The target, a DUF4189 domain-containing protein from an unclassified Lysobacter, poses a problem in mixed chemistry. An aromatic patch on its strands lies beside a helix bearing hydroxyl, acidic and basic side chains, and an 89-residue helical minibinder must suit both.

Target sequence: MGAPSAGQPSQPRGPQWQSRFGAMSIDYTRGKLGTASNMANTRKAEKAAIAQCRANGGDDSSCKKNLLSWGNGCGVVAWGASFAAMRSGASVDAAAGEALQVCGQNTGDCQIYYSGCSYPVQY

Starting binder: VNYKYENYDEKLIRDFREFIKEKLRENEGEIDEATADILAWKLFDLFVEKNPEKFKGKDWDEVDELYEPFEKAYMELLEEVKEEYRKSQ

The predicted pose of the binder on its target:
Amino acid sequence: MGAPSAGQPSQPRGPQWQSRFGAMSIDYTRGKLGTASNMANTRKAEKAAIAQCRANGGDDSSCKKNLLSWGNGCGVVAWGASFAAMRSGASVDAAAGEALQVCGQNTGDCQIYYSGCSYPVQY
Amino acid sequence: VNYKYENYDEKLIRDFREFIKEKLRENEGEIDEATADILAWKLFDLFVEKNPEKFKGKDWDEVDELYEPFEKAYMELLEEVKEEYRKSQ
Repeated sequence: MGAPSAGQPSQPRGPQWQSRFGAMSIDYTRGKLGTASNMANTRKAEKAAIAQCRANGGDDSSCKKNLLSWGNGCGVVAWGASFAAMRSGASVDAAAGEALQVCGQNTGDCQIYYSGCSYPVQY
Repeated sequence: VNYKYENYDEKLIRDFREFIKEKLRENEGEIDEATADILAWKLFDLFVEKNPEKFKGKDWDEVDELYEPFEKAYMELLEEVKEEYRKSQ
């Protein structure tokens, strides 16, 4: 049995995973939110969130200033009577707990306004 | 002899190296792929902010086209610093 050359099998590769990214952008004064999920990188996520914030009527400067991005996880906005908090985490529950706590420290009537996840995808 | 990162000034590269070292210390010598992507993009924002003359008169699309080579250089720098970190342990 000769040594295999071009035909020798190599070990099969397992599934390939690609990171996915999300972002949120807020104009607090106008109460406008922009979001993105499942983006290929942080740059695309932030650009998409800002574009949506502006498309919803947010001011360009505010939408670009008030931004949160993450990879392979979830983002949450808690919004109350006069304050909003953005947080990210490995799960909605983790991010929501922090967002509600921060929001509640600053205003009443805090509720989860947005949650979205960007988990790795198989390739 | 060309400086490896000749498109970026020496002080900037030193600052990025120190930033990477600090992040490695905080994370026990590890920076995962998603974190590295986020940091590269944030460092690009700082690079643009600190170098207004390089970006004067450029629109967003023109600035954005410069990100890919920046990200490549940053990822190479990150691997260099990770290796230096491992050897120093």

All structures here are computer models, and every effect on binding is predicted from them, not measured.

## Mutant 1

Problem: Binder Glu33 hydrogen-bonds to target Ser19, and binder Ala34 rests against target Phe21 and Gly71. Estimate whether changing glutamate 33 to aspartate and alanine 34 to tyrosine improves, impairs or maintains binding.

Solution: It likely impairs binding. No reliable arrangement emerges. Tyrosine may be too bulky, or aspartate too short.

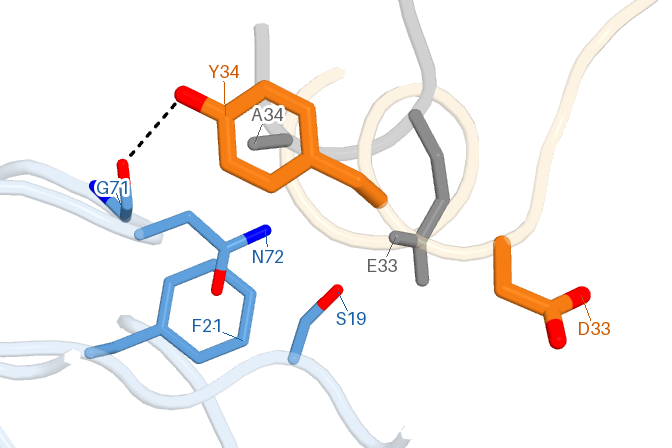
Glutamate 33 to aspartate and alanine 34 to tyrosine near target Ser19, Phe21 and Gly71, with old side chains gray, new ones orange and target residues blue. Dashes in these pictures mark polar contacts in a single prediction; the description keeps to bonds found in a majority of the models.

## Mutant 2

Problem: Binder Asp64 forms salt bridges with target Arg43 and Lys47. Will aspartate 64 to tryptophan, with alanine 34 to serine beside target Phe21, let the binder engage more strongly?

Solution: No, less strongly, by prediction. The placement becomes uncertain. Losing the acid that faces two positive charges is a plausible cause, though not an isolated one.

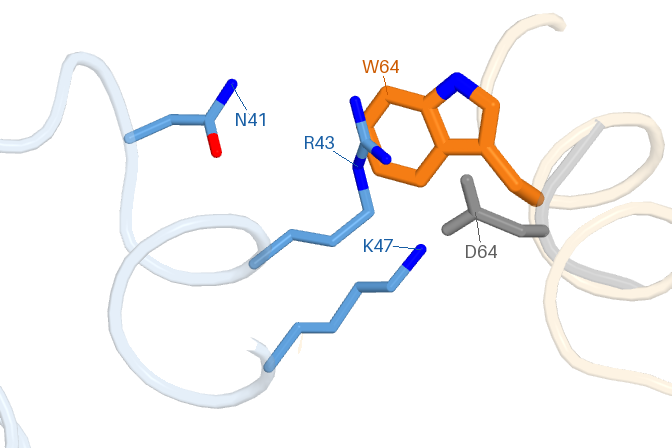
Aspartate 64 to tryptophan, overlaid on the earlier pose near target Arg43 and Lys47.

## Mutant 3

Problem: Binder Trp41 lies against target Thr42, Arg43 and Glu46, hydrogen-bonding to the last. How is binding affected by tryptophan 41 to lysine, glutamate 33 to threonine and aspartate 64 to valine?

Solution: Negatively, in the model, which finds no dependable fit. Removing two acids and adding a base may suit target Arg43 and Lys47 poorly.

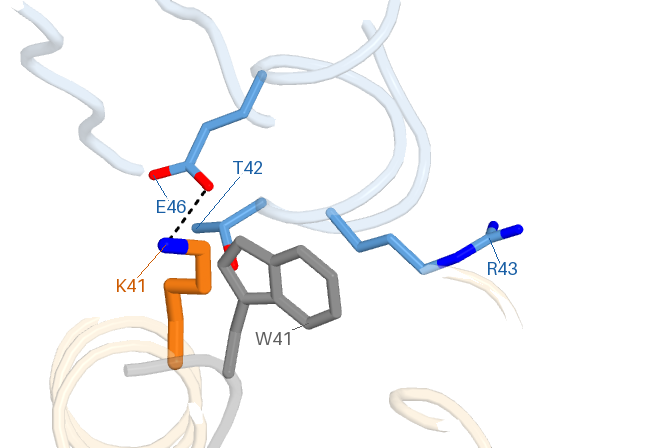
Tryptophan 41 to lysine beside target Thr42, Arg43 and Glu46.

## Mutant 4

Problem: Does tryptophan 41 to asparagine alone undermine what the starting design does well at target Thr42, Arg43 and Glu46?

Solution: No, it is predicted to build on it, and becomes the current lead. Binder Asn41 hydrogen-bonds to both Arg43 and Glu46. Binder Phe44 and Asp45 now reach target Arg43, and binder Asp61 pairs with target Lys47. A compact amide, both donor and acceptor, seems to suit these opposite charges.

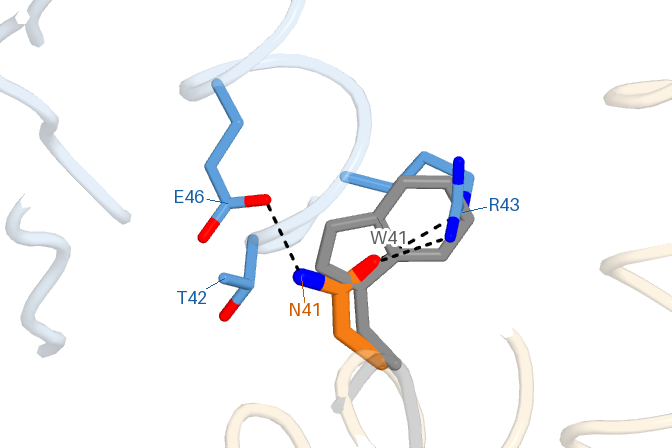
Tryptophan 41 to asparagine beside target Thr42, Arg43 and Glu46.

## Mutant 5

Problem: Binder Ala34 touches target Phe21 and Gly71, while binder Lys82 has no lasting target contact. Estimate the effect of alanine 34 to threonine with lysine 82 to glutamate.

Solution: Binding likely improves, and both replacements stay. Thr34 additionally reaches target Asn72, perhaps filling spare room. Glu82 stays off the interface, but could still contribute.

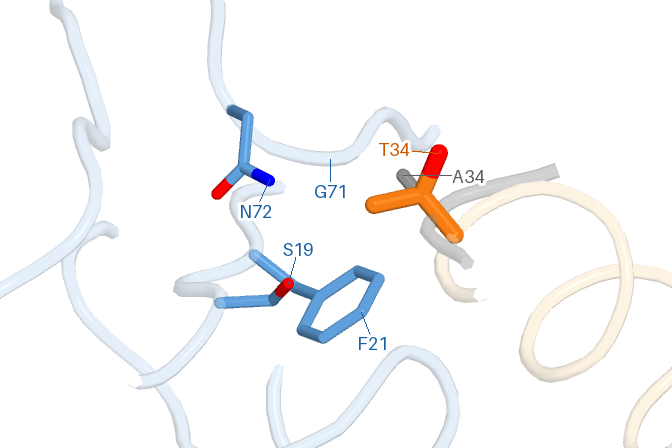
Alanine 34 to threonine near target Phe21, Gly71 and Asn72.

## Mutant 6

Problem: Binder Asp37 touches target Phe21 and Asn41 and hydrogen-bonds to Thr42, backbone included. Binder Asp45 pairs with target Arg43. Will aspartate 37 to histidine and aspartate 45 to proline strengthen engagement?

Solution: No, predicted binding is far weaker, with no trustworthy placement. Histidine probably cannot reproduce the carboxylate's bonds, and proline may distort the helix.

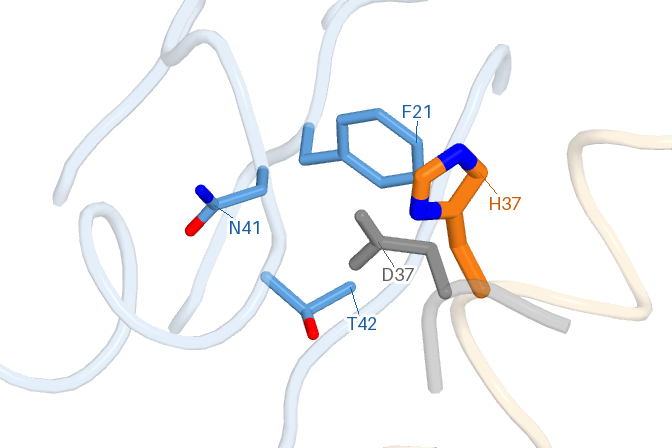
Aspartate 37 to histidine near target Phe21, Asn41 and Thr42.

## Mutant 7

Problem: Binder Thr34 meets target Phe21, Gly71 and Asn72; binder Ile38 meets target Thr42; binder Phe19 has no steady partner on the target. How is binding affected by threonine 34 to serine, isoleucine 38 to threonine and phenylalanine 19 to isoleucine?

Solution: Very positively, by computation, and all three enter the current lead. Ser34 adds a hydrogen bond to target Asn72, Thr38 only grazes the surface, and binder Asn41 gains a bond to target Ser69. Smaller side chains may let the helix settle closer, offsetting lost salt bridges to target Arg43 and Lys47, though no single replacement can take credit.

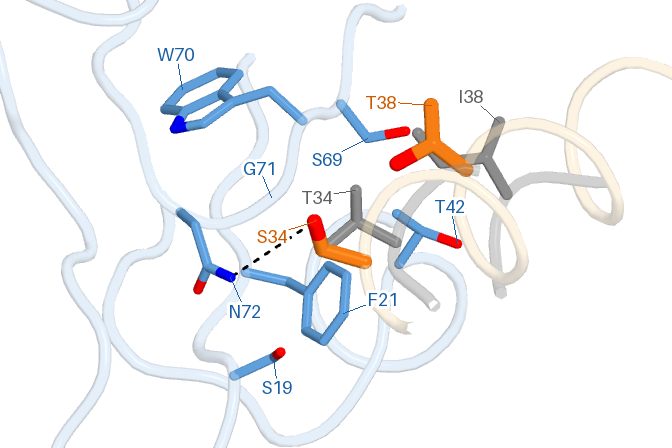
Threonine 34 to serine and isoleucine 38 to threonine near target Phe21, Thr42, Ser69 and Asn72.

## Mutant 8

Problem: Binder Ser34 bonds to target Asn72, binder Thr38 skims the strands, and binder Asn41 bonds to target Thr42, Arg43, Glu46 and Ser69. Do serine 34 to leucine, threonine 38 to glutamine and asparagine 41 to histidine undermine the current lead?

Solution: Yes, severely, in the prediction. Leu34 and His41 still touch the target, but those hydrogen bonds vanish, and Gln38 finds no partner. Bulk apparently cannot replace the polar network.

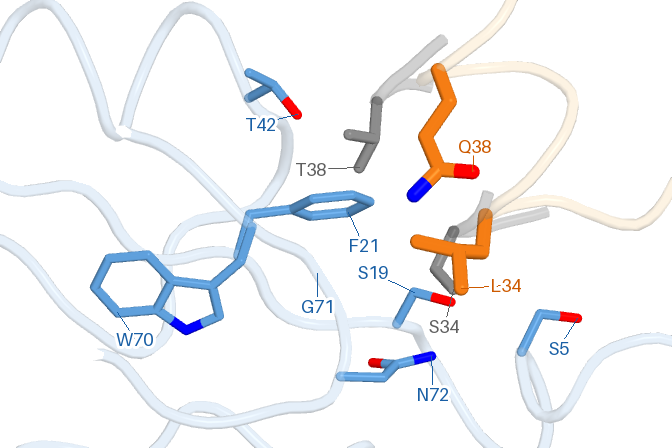
Serine 34 to leucine and threonine 38 to glutamine near target Phe21, Thr42 and Asn72.

## Mutant 9

Problem: Binder Glu33 brushes target Ser19, next to binder Ser34 and its bond to target Asn72. Estimate the effect of glutamate 33 to glutamine with serine 34 to glycine.

Solution: Binding is likely much impaired. The binder shifts, both residues merely graze target Gln18, and binder Asp37 loses target Thr42. Glycine may leave too little to hold this end in place.

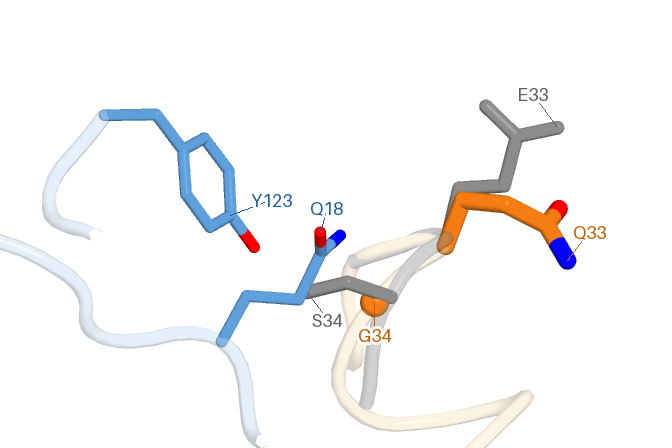
Serine 34 to glycine and glutamate 33 to glutamine near target Gln18, with the old binder overlaid on the new pose.

## Mutant 10

Problem: Binder Phe47 makes no sustained target contact. Will phenylalanine 47 to leucine strengthen engagement?

Solution: No, it is expected to be far weaker. Leucine does not touch the target either, so the contacts offer no explanation.

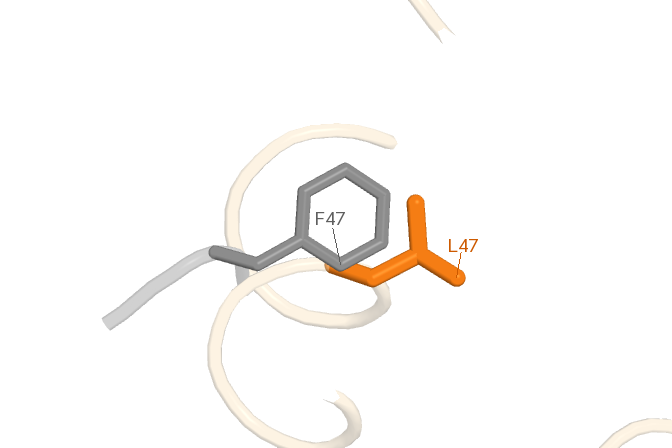
Phenylalanine 47 to leucine, with no target residue close enough to draw.

## Mutant 11

Problem: Binder Asp37 and Asn41 both bond to target Thr42, and binder Phe44 leans on target Arg43. How is binding affected by aspartate 37 to tryptophan, asparagine 41 to lysine and phenylalanine 44 to glutamine?

Solution: Very negatively, in the model, which cannot place the binder convincingly. Two large side chains probably disrupt the central hydrogen bonds.

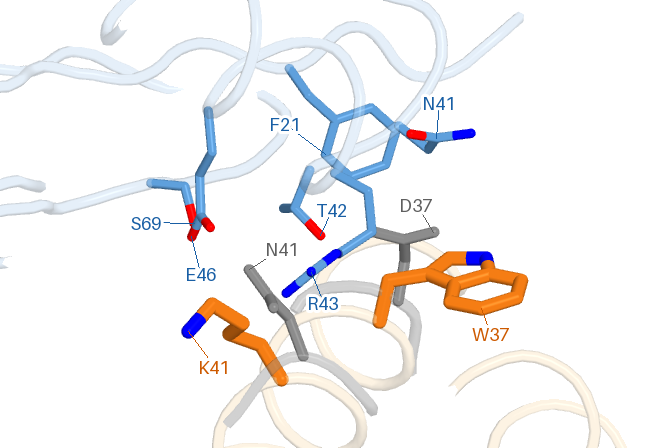
Aspartate 37 to tryptophan and asparagine 41 to lysine, overlaid on the earlier pose near target Phe21, Thr42, Arg43 and Glu46.

## Mutant 12

Problem: Binder Asn41 bridges the target's helix and Ser69, while binder Tyr67 touches target Arg43. Do asparagine 41 to glutamine and tyrosine 67 to phenylalanine undermine the current lead?

Solution: Yes, greatly, by prediction. Both residues touch Arg43, but Gln41 makes no hydrogen bonds, and the shifted binder loses contacts with target Phe21. One extra methylene may misplace the amide, although the missing tyrosine hydroxyl could also matter.

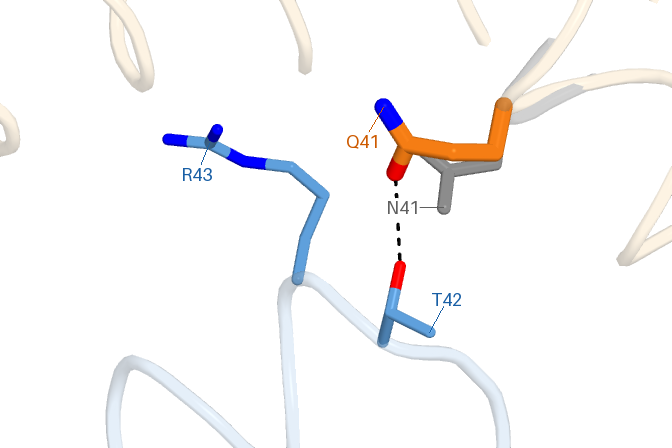
Asparagine 41 to glutamine near target Thr42 and Arg43, with the old binder overlaid on the new pose.

## Mutant 13

Problem: Binder Asp37 grips target Thr42, which binder Thr38 lightly touches. Estimate the effect of aspartate 37 to serine with threonine 38 to alanine.

Solution: Binding is likely much impaired. Both new residues bond to Thr42, yet the binder moves and its Asn41 loses target Ser69. Keeping local bonds evidently need not preserve the wider fit.

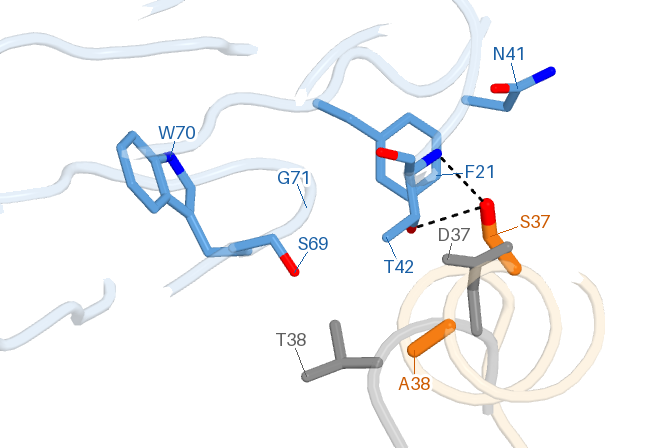
Aspartate 37 to serine and threonine 38 to alanine near target Phe21, Thr42 and Ser69.

## Mutant 14

Problem: Binder Arg25, on the first helix, has no steady target contact. Will arginine 25 to glutamate strengthen engagement?

Solution: No, computed binding is far weaker. Glu25 also stays clear of the target. Binder Asp45 now sits near the like-charged target Glu46, but that hardly explains so large a loss.

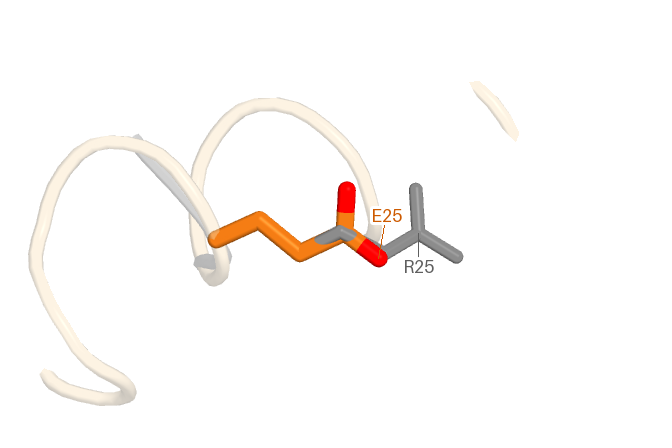
Arginine 25 to glutamate, with no target residue close enough to draw.

## Mutant 15

Problem: Neither Ala40 nor Phe47 of the binder keeps contact with the target. How is binding affected by alanine 40 to glycine with phenylalanine 47 to leucine?

Solution: Positively, in the prediction, and both are kept. Neither touches the target, though binder Glu33 now nestles against target Ser19. Since Leu47 alone fares badly, Gly40 makes the difference in this pairing, perhaps by adjusting the binder's internal packing.

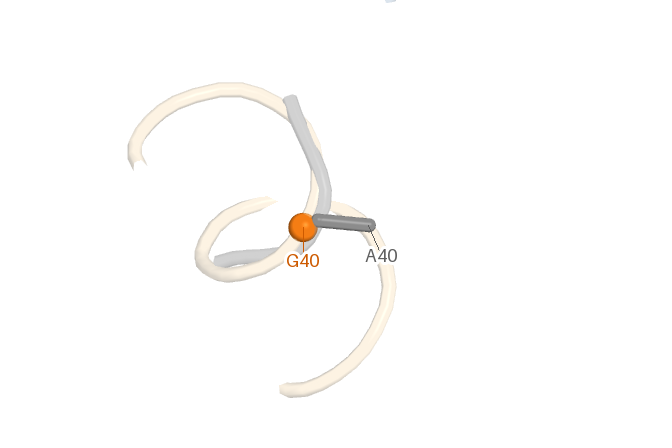
Alanine 40 to glycine, with no target residue close enough to draw.

## Mutant 16

Problem: Binder Ser34 sits against target Phe21 and Gly71 and bonds to Asn72. Does serine 34 to glutamate undermine the current lead?

Solution: Yes, the model predicts a large loss. Glu34 forms a salt bridge with target Arg20, but the binder shifts, giving up contacts with target Ser19 and Phe21. A long, charged side chain seems unable to occupy serine's niche.

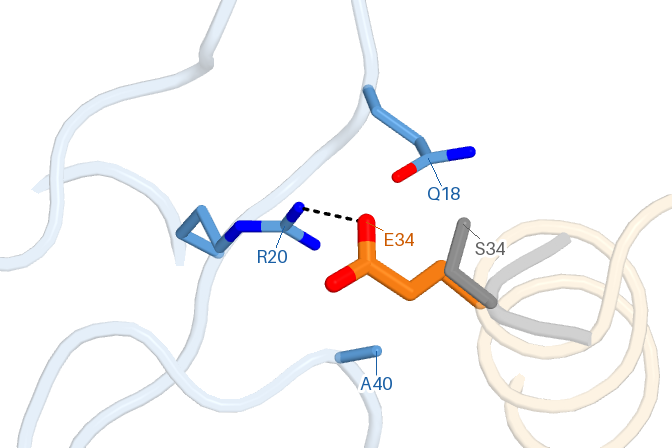
Serine 34 to glutamate near target Gln18, Arg20 and Ala40, with the old binder overlaid on the new pose.

## What the target asks of a binder

Mutant 15 is the best overall, with a confidently modelled interface and far better predicted binding than the start. It carries Ile19, Ser34, Thr38, Gly40, Asn41, Leu47 and Glu82.

Final binder: VNYKYENYDEKLIRDFREIIKEKLRENEGEIDESTADTLGNKLFDLLVEKNPEKFKGKDWDEVDELYEPFEKAYMELLEEVEEEYRKSQ

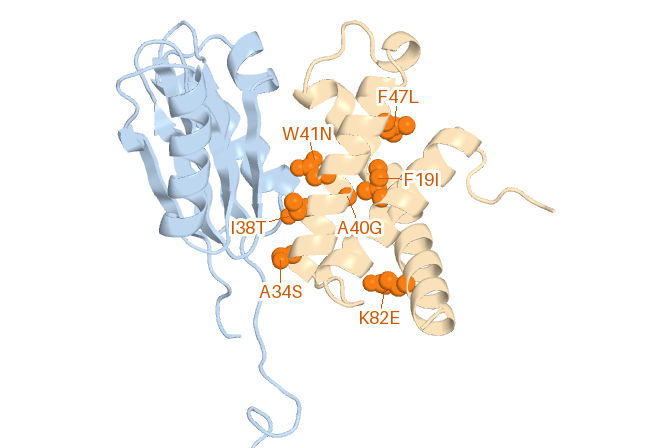
The final complex, with the target pale blue, the binder pale orange and side chains that differ from the start as orange spheres.

The predictions favor compact polar side chains along the binder's second helix: serine at 34 for target Phe21, Gly71 and Asn72, aspartate at 37 for Thr42, threonine at 38, and asparagine at 41 for Thr42, Arg43, Glu46 and Ser69. Binder Glu33 adds a bond to target Ser19.

Around this core, the favored design places aromatic Phe44 and Tyr67 against target Arg43, and Trp60 across target Glu46, Lys47, Ile50 and Leu67. Binder Asp64 pairs with target Arg43, and binder Asp59 and Asp61 with target Lys64. These roles rest mainly on modelled contacts, since none is tested singly.

The predictions discourage long side chains at binder positions 34, 37 and 41, glycine at 34, and loss of the acid at 37 or 64, though most of that evidence comes from combined replacements. Away from the interface, they argue against glutamate at 25, and against leucine at 47 without glycine at 40.